How can a binder cover the exposed aromatic rings of Ribonuclease VapC, from Actinomycetes, while accommodating the charged side chains beside them? That is the problem facing this nanobody. All structures and outcomes here come from computation, not measurement.

Target: MIVDTSAVIAILFFEPEADEFFDHLASERAVMSAASYVECSVVTDRATTDRFRRPVNPSDLRAYTRRAVDRIVTDLDILISPVTREQADLARTAHRLYGAGSGSPARLNFGDCFSYALAKDTDQPLLYKGTDFDHTDVRIFRR

Starting binder: QVQLVESGGGLVQPGRSLRLSCAASGYISLIFIVAWYRQAPGKQRELVASIFDDGTTNYADSVKGRFTISRDNGKNTVYLQMNSLKPEDTAVYYCNVNGSDYWGQGTQVTVSS

Numbering runs sequentially along each chain. Each mutant is built on and compared with the running best, initially the starting binder.

## Mutant 1

Do I33G and G99K strengthen binding?

Prediction: No, binding gets much weaker. Binder I33 in CDR1 originally touches target F52, while the G99 backbone in CDR3 hydrogen-bonds to target R51. The mutant cannot be placed reliably, so its contacts offer no explanation.

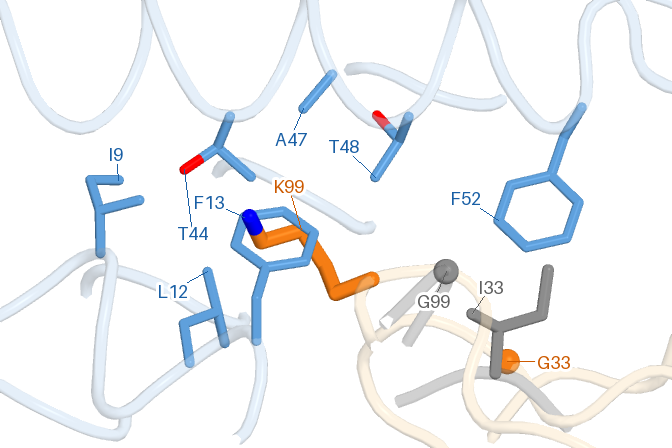
G99K and I33G overlaid on the earlier pose, with old side chains gray, new ones orange, and target residues including F13 and F52 blue. Only one of the repeated predictions is pictured each time, with dashes for its possible hydrogen bonds; the discussion ignores those that don't recur across predictions.

## Mutant 2

What do T56M and N98L do to the strength of the complex?

Prediction: They weaken it greatly. The binder trades hydrogen bonds for packing, losing those from T56 to target Y64 and from N98 to the target's L12 backbone. Either polar link may matter.

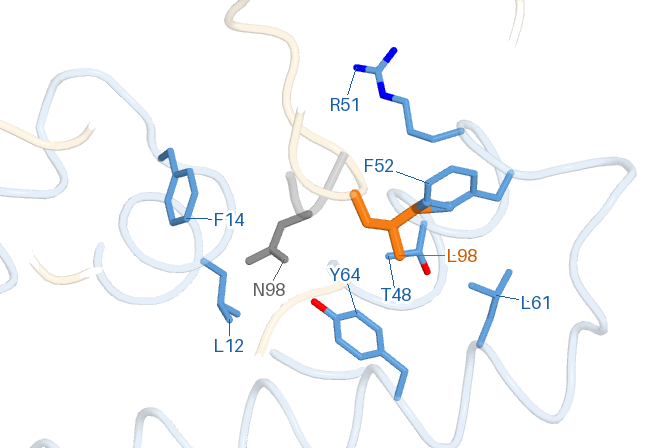
N98L beside target L12, T48, F52 and Y64.

## Mutant 3

What do L30M and T56Q do to affinity?

Prediction: They raise it, and this becomes the running best. In CDR1, flexible M30 keeps target F14 and I72 and adds L12. In CDR2, Q56 preserves the hydrogen bond to target Y64. Binder Y27 also gains one to target D75. Fuller packing may help, though neither mutation is tested alone.

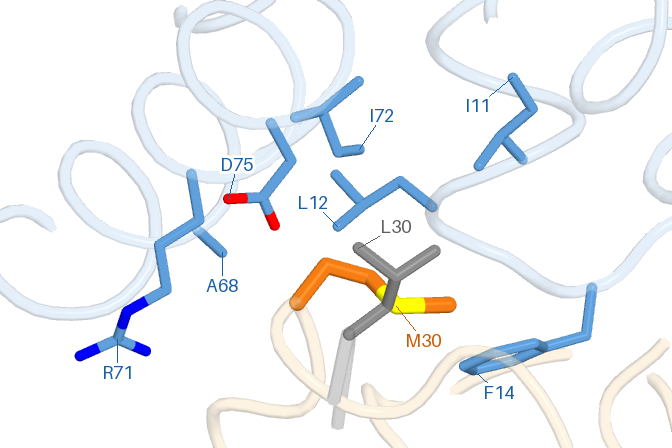
L30M among target L12, F14 and I72.

## Mutant 4

Say we introduce S29Y and G99W. Gain, loss, or no real change in binding?

Prediction: A large loss. Binder position 29 exchanges its hydrogen bond to target D75 for contact with F22. Binder W99 reaches target F13, T48 and F52, but the nanobody shifts, suggesting that the added bulk fits poorly.

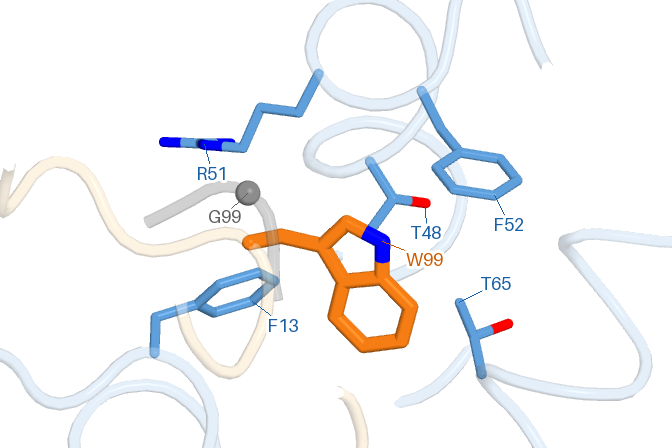
G99W near target F13, T48 and F52.

## Mutant 5

What's the binding verdict on F32L and N98M?

Prediction: Unfavorable, with much weaker binding. Binder position 32 loses target Y64 and T65, settling against R67 and A68. Methionine at 98 lacks the amide that bonded to the target's L12 backbone. Either loss could be responsible.

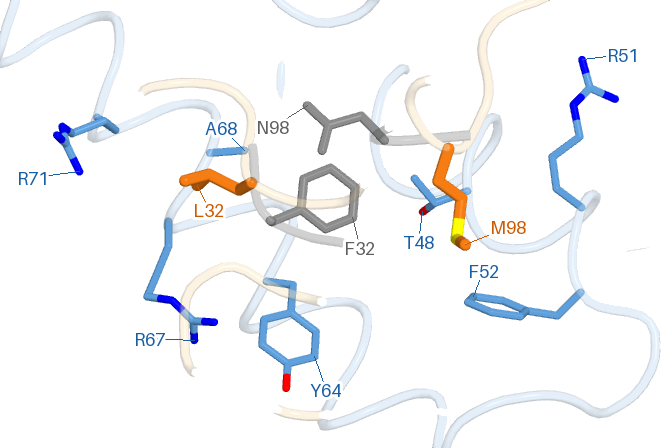
F32L and N98M with target F52, Y64 and A68.

## Mutant 6

Do F32P and D101E tighten binding?

Prediction: No, it becomes far weaker. Binder P32 touches target F14 instead of Y64, T65 and A68. Binder E101 keeps its charge but loses the salt bridge to target R51, so side-chain length may matter there.

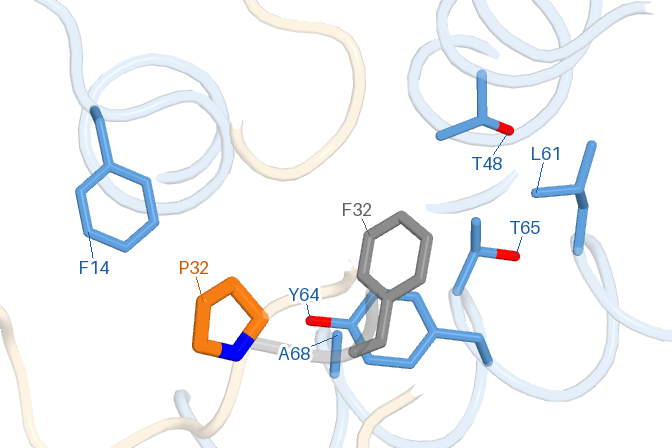
F32P with target F14, Y64, T65 and A68.

## Mutant 7

How do I33L and G99I affect the strength of the complex?

Prediction: They weaken it sharply. The binder moves: position 33 leaves target F52 for D60, and the backbone at 99 bonds to target R54 instead of R51. These shapes seem ill suited to the earlier arrangement.

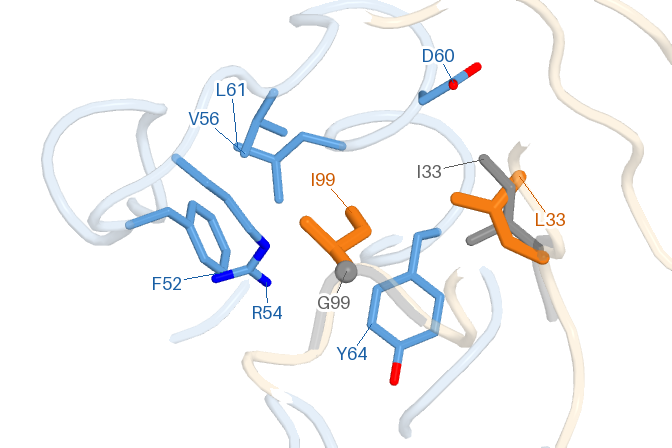
G99I and I33L near target R54, V56 and D60, with the old binder overlaid on the new pose.

## Mutant 8

What happens to affinity with M30L and F32L?

Prediction: It falls steeply. Binder position 30 swaps target L12 for F22, and position 32 swaps target T65 for R71. Both remain hydrophobic, which suggests that shape counts as well as oiliness.

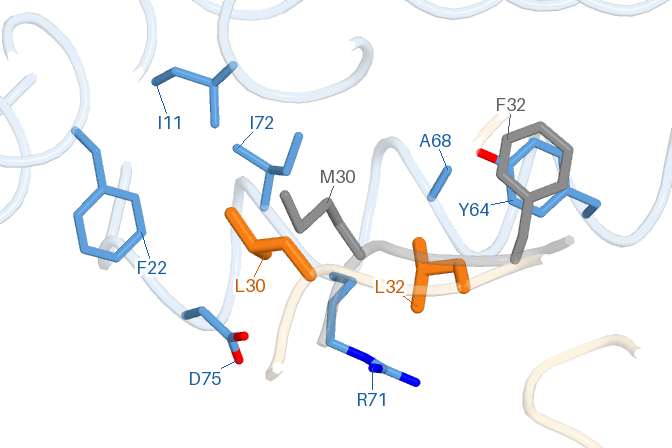
M30L and F32L among target F22, Y64, R71 and I72.

## Mutant 9

Suppose we make M30L and N96Y. Does binding gain, lose or hold?

Prediction: It loses heavily. Binder Y96 adds a hydrogen bond to target R51 and packing against F52. However, binder L30 lacks methionine's contacts with target L12 and I72, and binder Y27 releases target D75. The additions apparently cannot compensate.

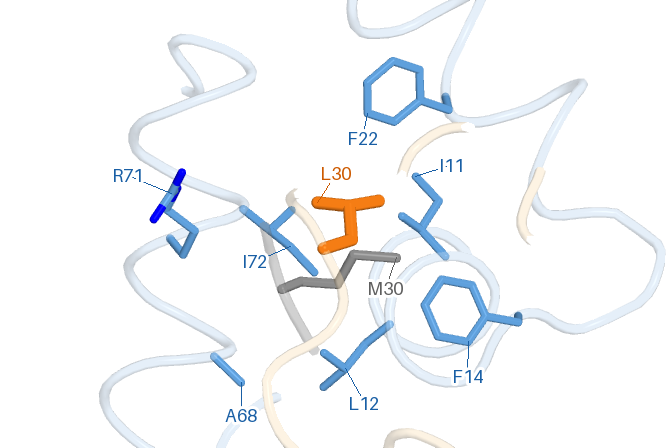
M30L beside target L12, F14, F22 and I72.

## Mutant 10

What's the verdict on F32L and I33V?

Prediction: Unfavorable, with far weaker binding. Binder V33 retains target F52 and adds Y64, while binder L32 again loses target T65. Repeated losses with F32L point toward the missing ring, although that mutation never appears alone.

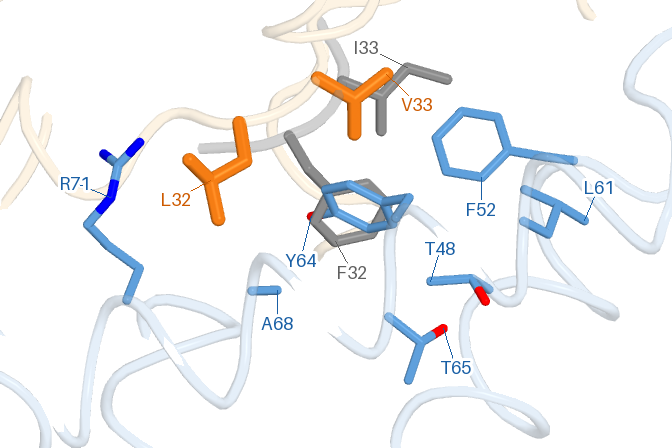
F32L and I33V near target F52, Y64 and T65.

## Mutant 11

Do F52P and G99N strengthen binding?

Prediction: No, it weakens greatly. The binder's own F52, in CDR2, lies against target V56, L61 and Y64, whereas proline only grazes Y64. Binder N99 keeps the backbone bond to target R51, but the nanobody repositions, perhaps for want of aromatic support.

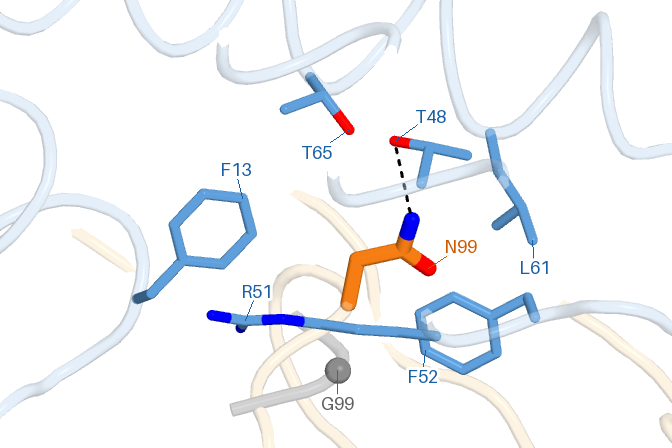
G99N beside target R51 and F52.

## Mutant 12

What do F52L and N96D do to the complex?

Prediction: They weaken it substantially. Binder L52 holds target Y64 but no longer reaches V56 or L61, and binder D96 makes little contact. Leucine may be too small to span this hydrophobic patch, though the new charge could also contribute.

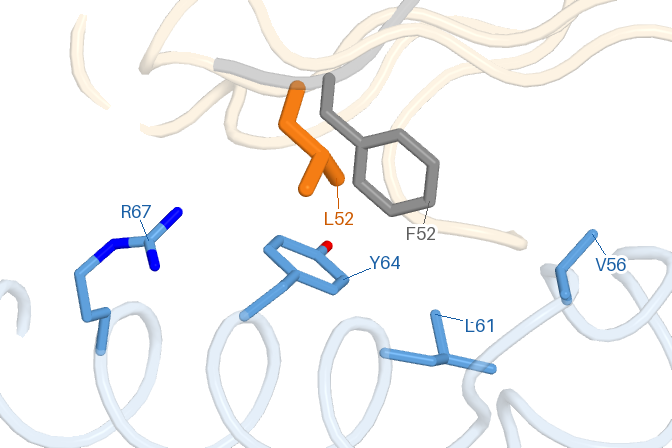
F52L facing target V56, L61 and Y64.

## Mutant 13

What do Y27R and M30F do to affinity?

Prediction: They raise it, giving a new running best. Binder R27 forms salt bridges with target D19 and D23 while still touching F22. Binder F30 gives up target L12 and F14 but covers I11, F22, R71, I72 and D75. Charge pairing and a broad ring plausibly suit these helices, but their contributions cannot be separated.

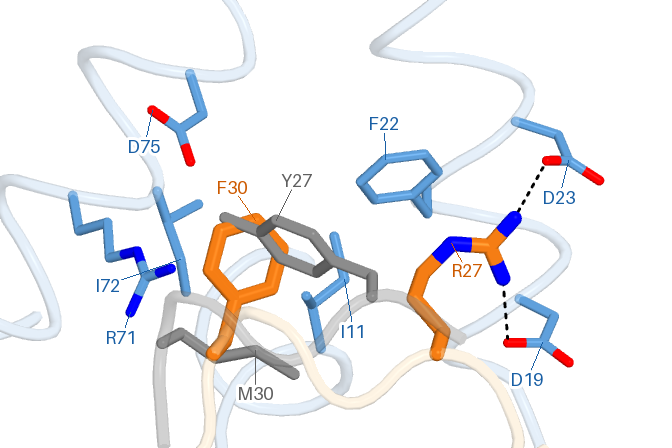
Y27R and M30F with target D19, F22, D23 and I72.

## Mutant 14

Say we introduce G99S and S100G. Gain, loss, or no real change in binding?

Prediction: A large loss. Binder position 100 surrenders its packing against target F13 and its backbone bond to R51. Binder S99 adds contacts, yet framework Y37 loses its bond to the target's R51 backbone. This network may depend on precise loop geometry.

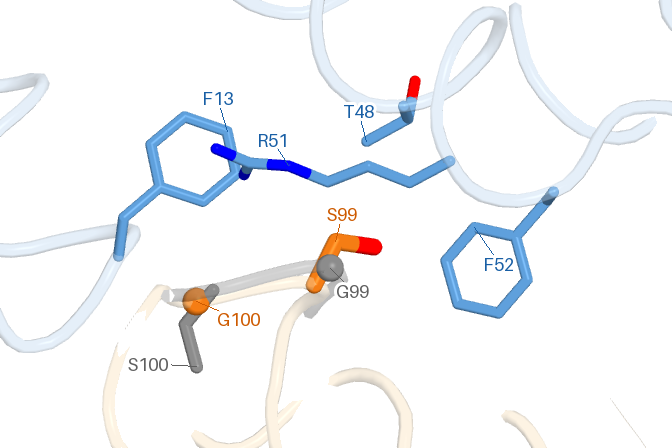
G99S and S100G near target F13, R51 and F52.

## Mutant 15

What's the binding verdict on F30Y and D54S?

Prediction: Unfavorable, with much weaker binding. Binder Y30 gains a hydrogen bond to target D75 but loses I11. Binder positions 54 and 56 both stop bonding to target Y64, a cost that may outweigh the new bond.

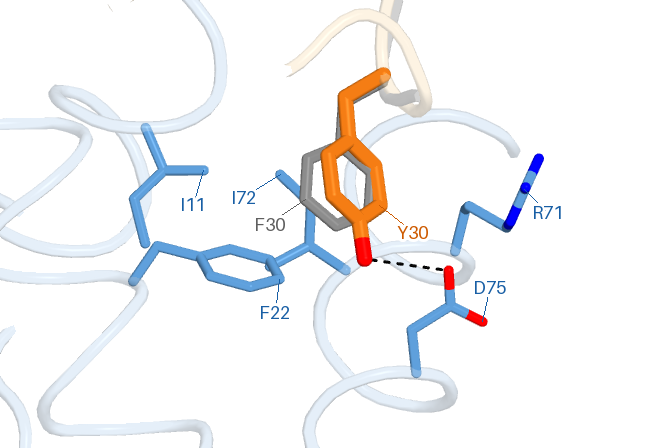
F30Y among target I11, F22 and D75.

## Mutant 16

Do D53S and Q56D strengthen binding?

Prediction: No, binding gets weaker. Binder position 53 hardly meets the target either way. The shorter D56 loses the hydrogen bond to target Y64, making it the likelier cause.

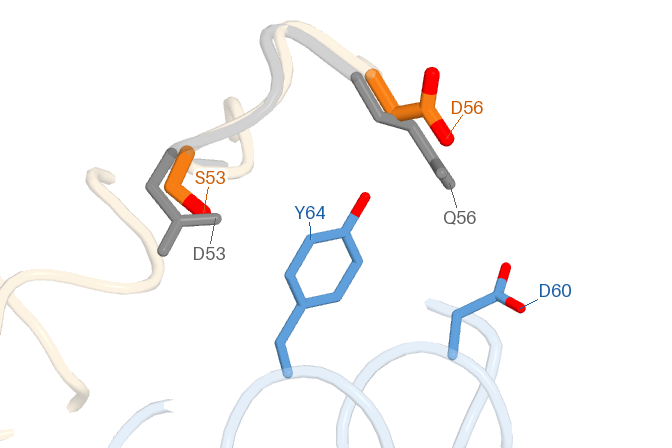
D53S and Q56D near target D60 and Y64.

## What the predictions favor

Mutant 13 is the overall best. It carries Y27R, L30F and T56Q relative to the start and is predicted to bind far better.

Final binder: QVQLVESGGGLVQPGRSLRLSCAASGRISFIFIVAWYRQAPGKQRELVASIFDDGQTNYADSVKGRFTISRDNGKNTVYLQMNSLKPEDTAVYYCNVNGSDYWGQGTQVTVSS

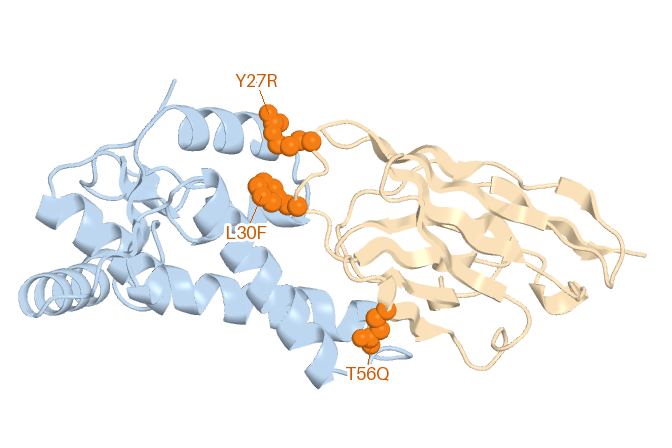
The final complex, with the target pale blue, the binder pale orange, and side chains changed from the start as orange spheres.

Because the mutations come in pairs, preferences at single positions remain inferences. The predictions favor phenylalanines at binder positions 30, 32 and 52, covering the target around I72, A68 and L61 respectively, with binder I33 against target F52.

Around that core, they favor well-placed polar groups: binder R27 for target D19 and D23, binder D54 and Q56 for target Y64, and binder N98 for the target's L12 backbone. Binder Y37, G99, S100 and D101 together hold target R51.

They disfavor shrinking the rings at binder 32 and 52, putting a side chain on G99, or exchanging the amide at 98 for a hydrophobic group. In these models, extra contacts rarely make up for disturbing established ones.